Edits to a minibinder against bacterial dihydrofolate reductase

The target is bacterial dihydrofolate reductase: MSVVLIAALGRNRVIGRDNDLPWRIREDLAHFKQLTLGHTLVMGRKTYDSIGRPLPGRRTVVITRQTEWSTPGVEVAHSLDDALKLADGNDVFVAGGGEIYRLALPSADRLELTEVDQSPAGDVTFPELDPTAWTETAREPHDGFSFVSYVRA

Starting binder: MRERMKKAFEKVVASDPEYFAGFSDEKLEEILEEFYEARSHLEGKKVSMRKLEDAAFIFLFLNY

Predicted structure:
Amino acid sequence: MSVVLIAALGRNRVIGRDNDLPWRIREDLAHFKQLTLGHTLVMGRKTYDSIGRPLPGRRTVVITRQTEWSTPGVEVAHSLDDALKLADGNDVFVAGGGEIYRLALPSADRLELTEVDQSPAGDVTFPELDPTAWTETAREPHDGFSFVSYVRA
Amino acid sequence: MRERMKKAFEKVVASDPEYFAGFSDEKLEEILEEFYEARSHLEGKKVSMRKLEDAAFIFLFLNY
């Protein structure tokens, strides 16, 4: 089982959850779909609300403090550790938001980041990375953004 | 709310006509109904057209 953080972030690490999208990059959503299809997605409830339904072809786990929250097609966990146990040895993609990324970063094996060449306004950010703890293994540049893969050093 | 969601959905479809050229009118209507269901929790809430367009963008390109 690998724990993978998947995120799109600006040069200033803004990710823009629960506000207007800071960018509209169709290729990023296609990339997200391609990487996560057939795997388990773990996310906070606010991120789930912004998606609006369980995504087809993926097992969805939502982390929430609300003890009675549920919705069809979603498994509920009340901690990251419980969410990871639910994945049952499959690869896990952590899809946000900012609090969930911070909780998951110590457990992460890989990062799949879309590094957007913008610095938009926003109050939700991806956690700062220790550059000695993460090794870039791939970079696919595009016009205005790059898909970048990291592994734990 | 549905009328505003439909407007947002149609704006996103119109913004990328080549991507959606292979979608029949019937398929797009089916997807729109799924979009309504996915955002049913917005009923009665104040939501800007920008947020509805963002929601439609996410829905269309994450699911199709």

All structures and outcomes here are predictions from modelling, and none has been checked by experiment.

1. R50M/L62N is predicted to diminish binding greatly, so the starting design remains the parent, the design on which the next candidate is built. In the binder's fourth helix, Leu62 rests against the target's Leu29, Phe32, Ile51 and Leu55, while Arg50 lies near the target's similarly charged Arg24. The edited binder cannot be placed reliably, so there are no new contacts to inspect. A polar asparagine facing that hydrophobic patch is a plausible cause, though the two edits cannot be separated.

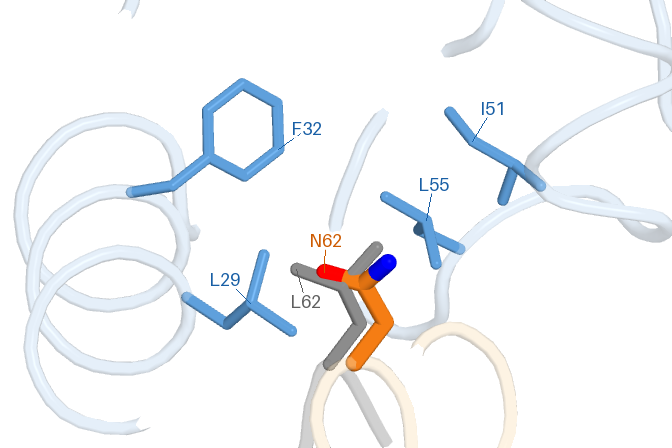
L62N beside target Leu29, Phe32, Ile51 and Leu55, with the old side chain gray, the new one orange and target residues blue. Here and below, any dashes link polar atoms that lie close in one sampled model; a bond that most other predictions lack is treated as absent in the text.

2. R39F comes out ahead in the prediction and becomes the parent. Arg39, in the binder's third helix, hydrogen bonds to the backbone of target Ser50 and Ile51. Phenylalanine gives up that bonding and lies against Ser50, Ile51 and Gly52. Glycine leaves the backbone exposed, and covering this stretch with a flat ring may be worth more than polar bonds that compete with water.

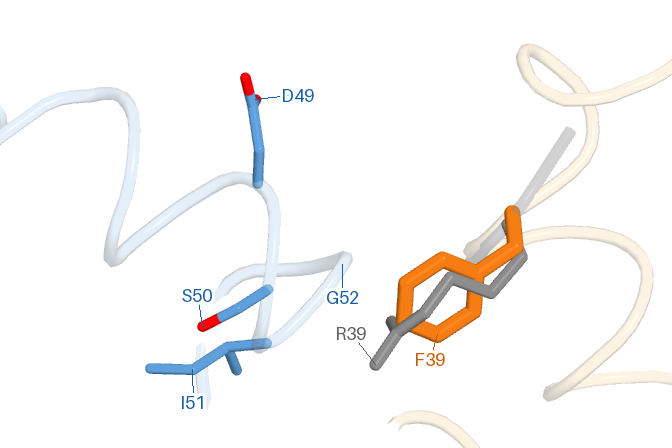
R39F with target Asp49, Ser50, Ile51 and Gly52.

3. With R50V/D54E, predicted binding is reduced, and the parent stays. Binder Arg50 and Asp54 both hydrogen bond to the target's Leu21 backbone, and Asp54 forms a salt bridge with target Arg24. Val50 makes a backbone hydrogen bond with Arg24, while the longer Glu54 keeps only an unfavorable proximity to target Asp20. Binder Lys51 trades target Asn19 for a salt bridge with Asp20, and binder Glu53 loses its bridge to Arg24. The pair seems to unravel a polar network.

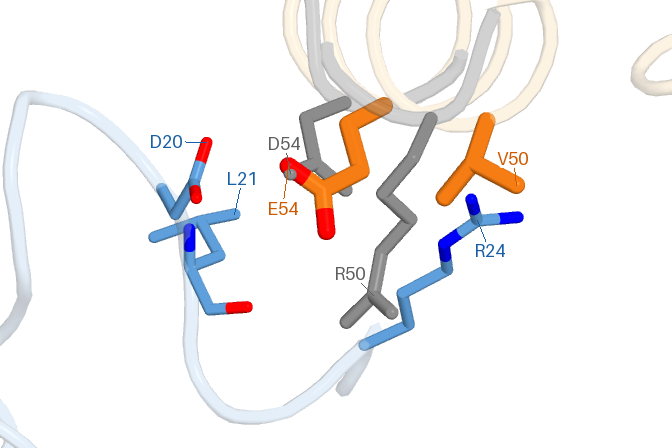
D54E and R50V with target Asp20, Leu21 and Arg24.

4. R50W/F59L brings a large predicted loss and is dropped. Binder Trp50 leans on target Asp20 and Arg24 and makes a backbone hydrogen bond with the latter, but Arg50's bond to Leu21 is gone. Further along the helix, Leu59 touches target Arg53 just as Phe59 does. The bulky tryptophan may suit this charged loop poorly, or leucine may cover the arginine less well than a ring.

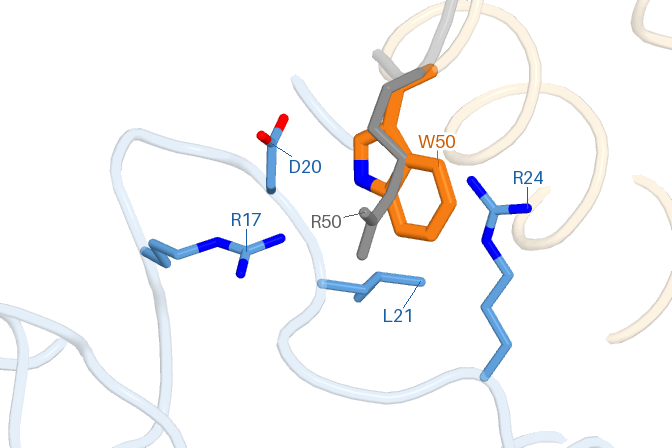
R50W with target Arg17, Asp20, Leu21 and Arg24.

5. L62D/Y64F falls far behind in the prediction, leaving the parent in place. Binder Asp62 abandons the hydrophobic patch for a salt bridge with target Arg58 and a backbone hydrogen bond with Lys33. The terminal Tyr64 only grazes Lys33 and Arg53, and Phe64 finds no lasting partner. The third helix rearranges its contacts too, losing the bridge from binder Glu34 to target Arg53. Since residue 64 contributes so little contact, the charge at 62 is the likelier culprit.

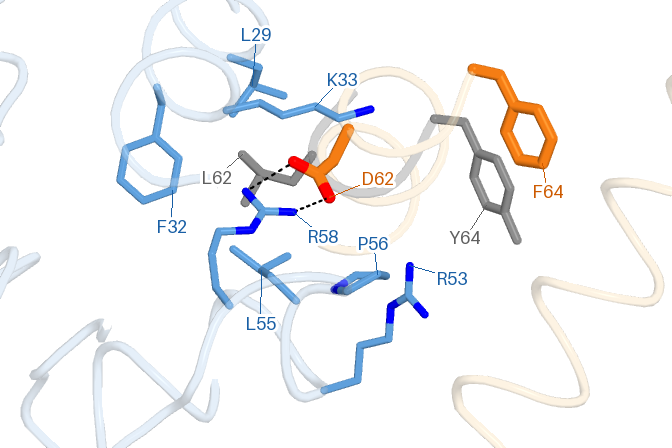
L62D and Y64F with target Leu29, Phe32, Lys33, Arg53, Leu55, Pro56 and Arg58.

6. R50H leaves predicted binding essentially unchanged, and the parent keeps Arg50. Histidine loses the hydrogen bond to the target's Leu21 backbone and makes a backbone hydrogen bond with Arg24. Being mostly neutral, it should also ease the repulsion from that arginine, and these effects may cancel. Arginine is evidently not essential at this binder position.

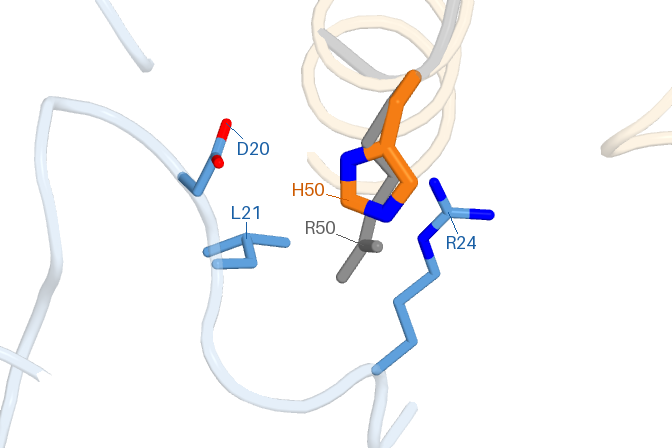
R50H with target Asp20, Leu21 and Arg24.

7. For L60I/F61Y, the modelled interaction is about as strong as the parent's, and neither edit is kept. Binder residue 60 makes no consistent contact with the target as either leucine or isoleucine. Tyr61 lies against target Arg26 and Leu29 as Phe61 does. The preserved ring probably does the same job, with no evident benefit from the hydroxyl.

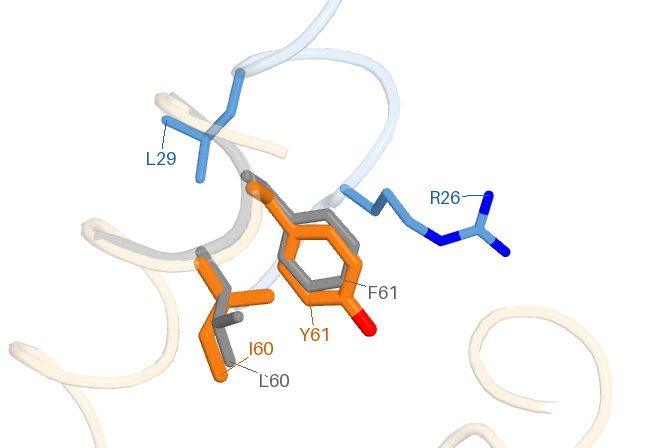
F61Y and L60I with target Arg26 and Leu29.

8. E53D/L62E makes the modelled interaction much weaker and is discarded. The shorter binder Asp53 replaces Glu53's salt bridge to target Arg24 with a backbone hydrogen bond. Binder Glu62 pairs with target Arg17 and still touches Leu29, but leaves Phe32, Ile51 and Leu55. Binder Phe57 also loses target Ile25, and binder Lys51 loses Asn19. Both edits remove contacts, but once again a salt bridge at 62 looks like a poor exchange for hydrophobic burial.

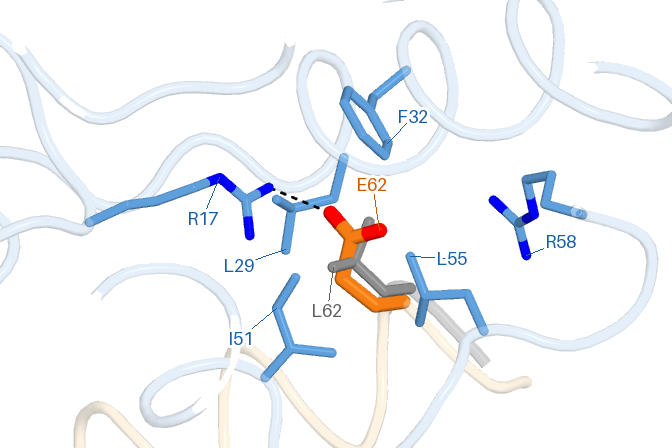
L62E with target Arg17, Leu29, Phe32, Ile51, Leu55 and Arg58.

9. F39Y comes out behind in the prediction, so Phe39 stays. The binder's new tyrosine hydrogen bonds to the backbone of target Ser50 and Ile51, much as the original arginine does. It still lies against Ser50 and Gly52 but loses the nonpolar contact with Ile51. Stripping water from a hydroxyl has a cost, and this site seems to reward a plain ring more than a hydrogen bond donor.

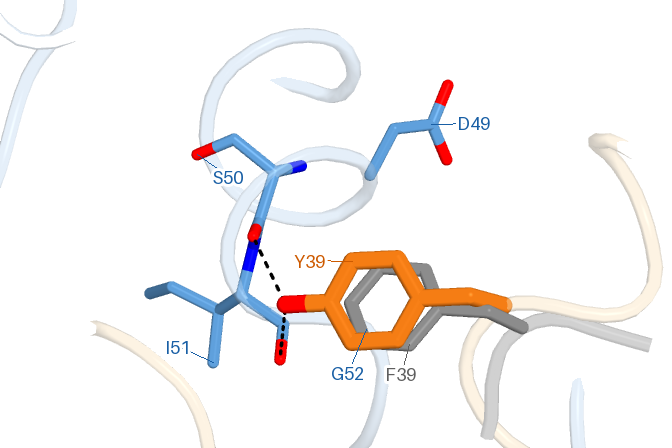
F39Y with target Asp49, Ser50, Ile51 and Gly52.

10. F61Q is predicted to diminish binding and is not carried forward. Binder Gln61 still reaches target Arg26 and Leu29, and it adds a backbone hydrogen bond with Lys33. The partners are retained, but a flexible amide probably covers the leucine and the arginine's long side chain less effectively than an aromatic face.

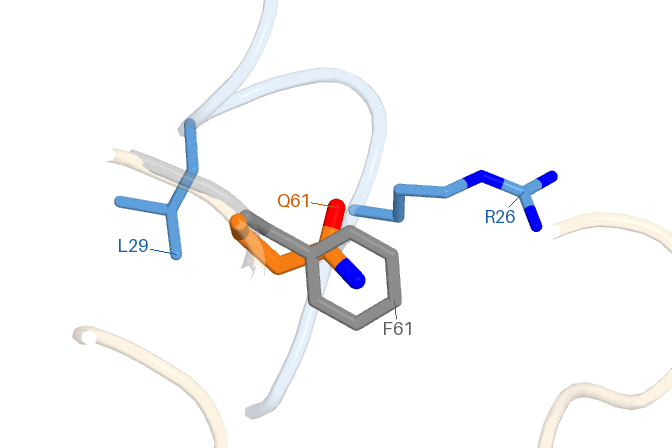
F61Q with target Arg26 and Leu29.

11. K51T/F59D gives a predicted loss, and the parent stands. Binder Thr51 hydrogen bonds to the backbone of target Asn19, a residue that Lys51 simply rests against. Binder Asp59 turns Phe59's contact with target Arg53 into a salt bridge. Nearby, the hydrogen bond to Arg53 passes from binder Asn63 to Tyr64, and binder Leu62 slips off target Leu29. The new polar bonds may not repay the lost nonpolar contact, but neither edit can be blamed alone.

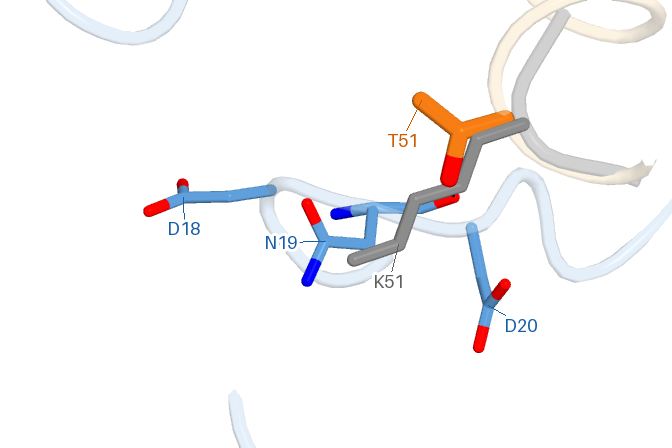
K51T with target Asp18, Asn19 and Asp20.

12. With A55L/L62I, predicted binding is improved, and this candidate becomes the parent, with Phe39 retained. Binder Ala55 has no regular partner, whereas leucine is long enough to reach target Ser50. Binder Ile62 holds on to target Leu29, Phe32 and Leu55 but no longer touches Ile51. The gain could come from filling space at 55, from a better fit of the branched side chain at 62, or from both.

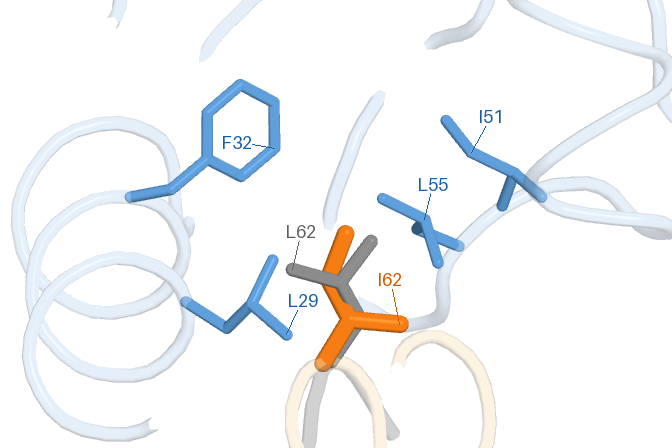
L62I with target Leu29, Phe32, Ile51 and Leu55.

13. A38M sharply reduces predicted binding and is set aside. Ala38, in the binder's third helix, sits against target Gly52, and methionine extends that contact to Arg53. Meanwhile binder Phe39 loses target Ser50, Phe59 loses Arg53, and Ile62 loses Leu29. Losses spread over both helices suggest that the larger side chain wedges the binder away from the target.

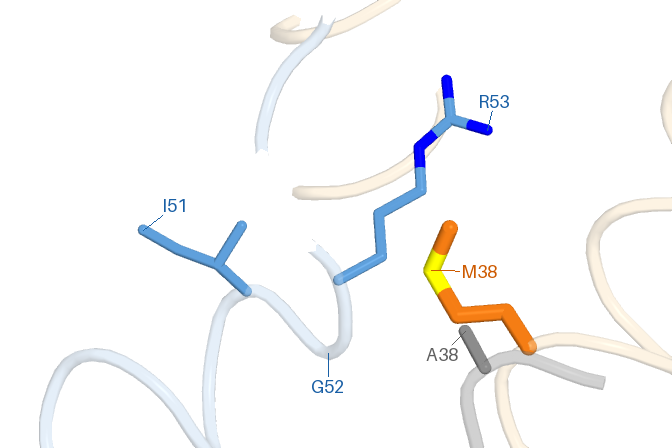
A38M with target Ile51, Gly52 and Arg53.

14. A38S comes out level with the parent in the prediction, and Ala38 is retained. The binder's serine sits against target Gly52 just as alanine does, with no new hydrogen bond. Taken with the methionine result, this suggests that small size matters more here than polarity.

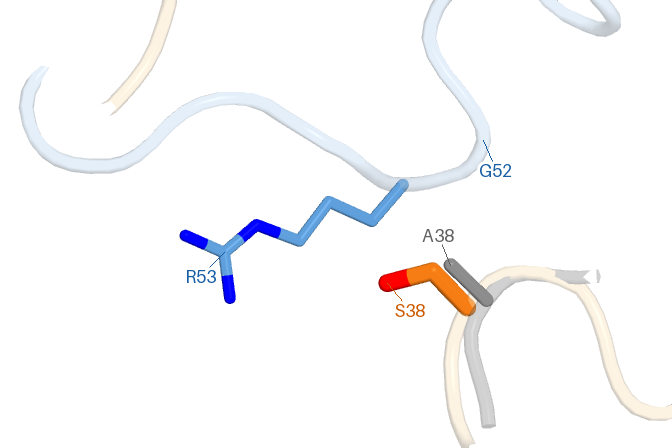
A38S with target Gly52 and Arg53.

15. Under F39V/F61Q the modelled interaction gets far weaker, so the parent is kept. No dependable binding arrangement emerges. The edits remove the binder rings that cover target Ser50, Ile51 and Gly52 on one side and Arg26 and Leu29 on the other. F61Q alone gives a smaller predicted loss on the earlier parent, so the short valine probably adds to the damage.

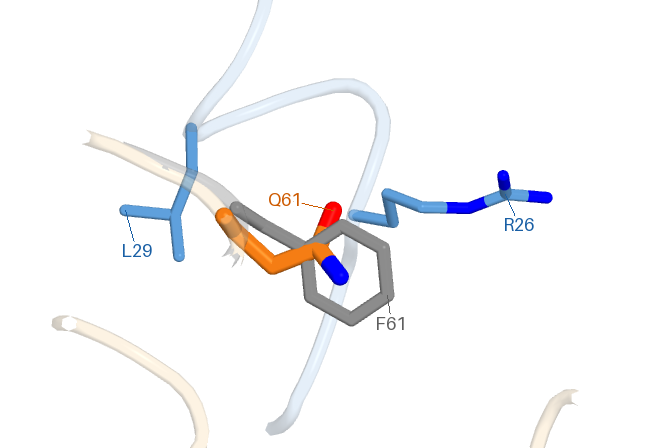
F61Q with target Arg26 and Leu29.

16. I58F is predicted to diminish binding severely and goes no further. Ile58, in the binder's fourth helix, contacts target Leu21. Phenylalanine gives that up and meets Leu29 and Ile51 instead. These are chemically suitable partners, so the problem may be shape: a rigid ring could be too bulky to settle where isoleucine fits.

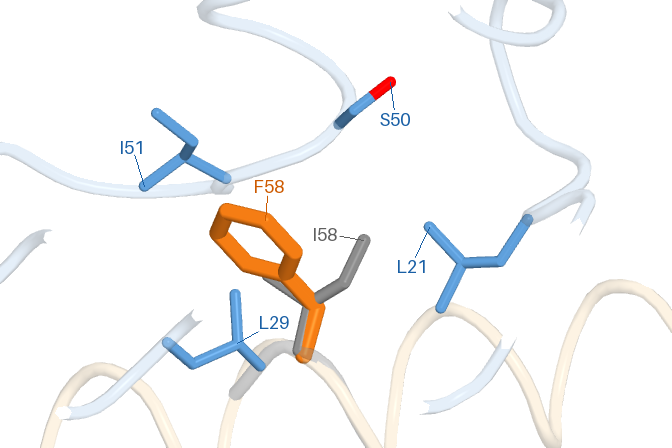
I58F with target Leu21, Leu29, Ser50 and Ile51.

17. With F61L, the candidate comes out behind in the prediction, and Phe61 stays. Leucine keeps contact with target Arg26 and Leu29, but other binder residues let go: Phe57 of Arg26, Ile62 of Leu29, and Arg50 of the Leu21 backbone. With glutamine also unfavorable and tyrosine tolerated, position 61 appears to need an aromatic ring, perhaps to help seat the whole helix.

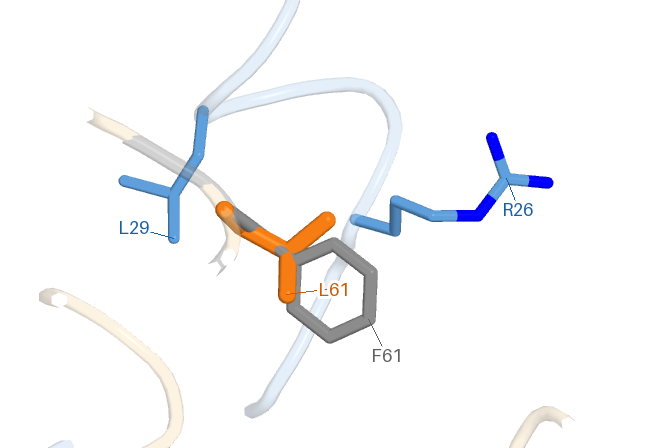
F61L with target Arg26 and Leu29.

18. I62M produces a large predicted loss and is not adopted. The binder's methionine touches the same target residues, Leu29, Phe32 and Leu55, and binder Arg50 even gains a salt bridge with target Asp20. The contacts do not explain this result. Possibly a flexible, unbranched chain fills the patch less snugly than leucine or isoleucine.

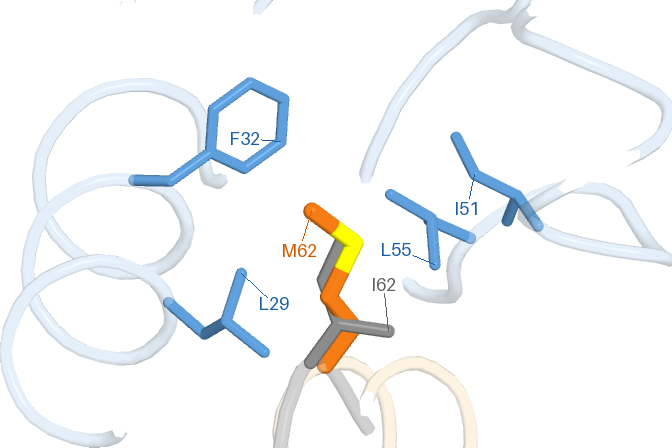
I62M with target Leu29, Phe32, Ile51 and Leu55.

19. Y19E weakens the modelled interaction, and the parent is unchanged. Tyr19, in the binder's second helix, lies against target Arg26. Glutamate might be expected to pair with that arginine, yet it hardly reaches it, and binder Ile62 loses target Leu29. Binder Asp16 already supplies a salt bridge to Arg26, so a ring alongside is probably more useful than another acid.

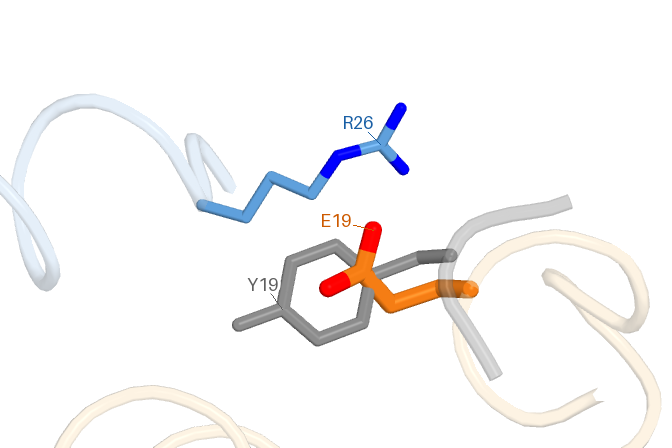
Y19E with target Arg26.

The best design overall is candidate 12, which carries R39F/A55L/L62I. It comes out far ahead of the start in predicted binding, and its interface is modelled with confidence.

Final binder: MRERMKKAFEKVVASDPEYFAGFSDEKLEEILEEFYEAFSHLEGKKVSMRKLEDLAFIFLFINY

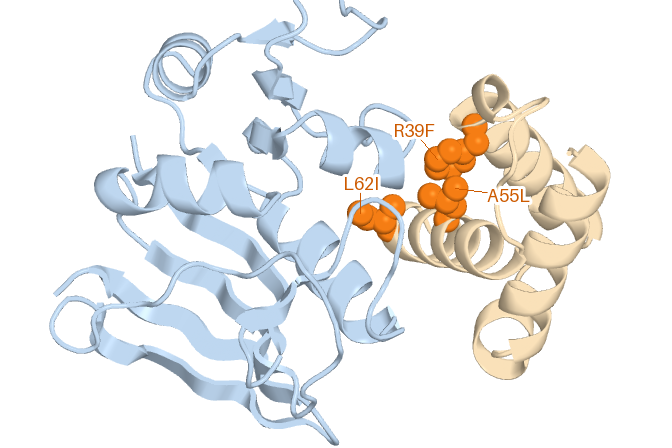
The whole final complex, with the target pale blue, the binder pale orange and the side chains that differ from the start as orange spheres.

For this target, the predictions favor a closely fitted hydrophobic face on the binder's fourth helix. Position 62 does best with a branched aliphatic side chain against target Leu29, Phe32 and Leu55, and position 58 prefers isoleucine to phenylalanine beside Leu21. Position 61 favors an aromatic ring over target Arg26 and Leu29. Binder Phe57 lies on the same stretch, though it is never varied. Binder Leu55 adds contact with target Ser50, but its benefit is not separated from that of Ile62.

On the third helix, the predictions favor phenylalanine at 39 against target Ser50, Ile51 and Gly52, with alanine or serine at 38. Around this core, the best design meets the target's arginines with acids and rings: Asp16 and Tyr19 at Arg26, Glu53 and Asp54 at Arg24, and Glu34 and Phe59 at Arg53. Binder position 50 accepts histidine as well as arginine.

The modelled results argue against bulk at 38 or 58, a hydroxyl on the ring at 39, losing the ring at 19 or 61, and methionine at 62. Every candidate with a polar or charged residue at 62, or with an altered acid at 53 or 54, also falls behind, although each carries a second edit. A new salt bridge or hydrogen bond is not predicted to help when it comes at the expense of well-fitted nonpolar contact.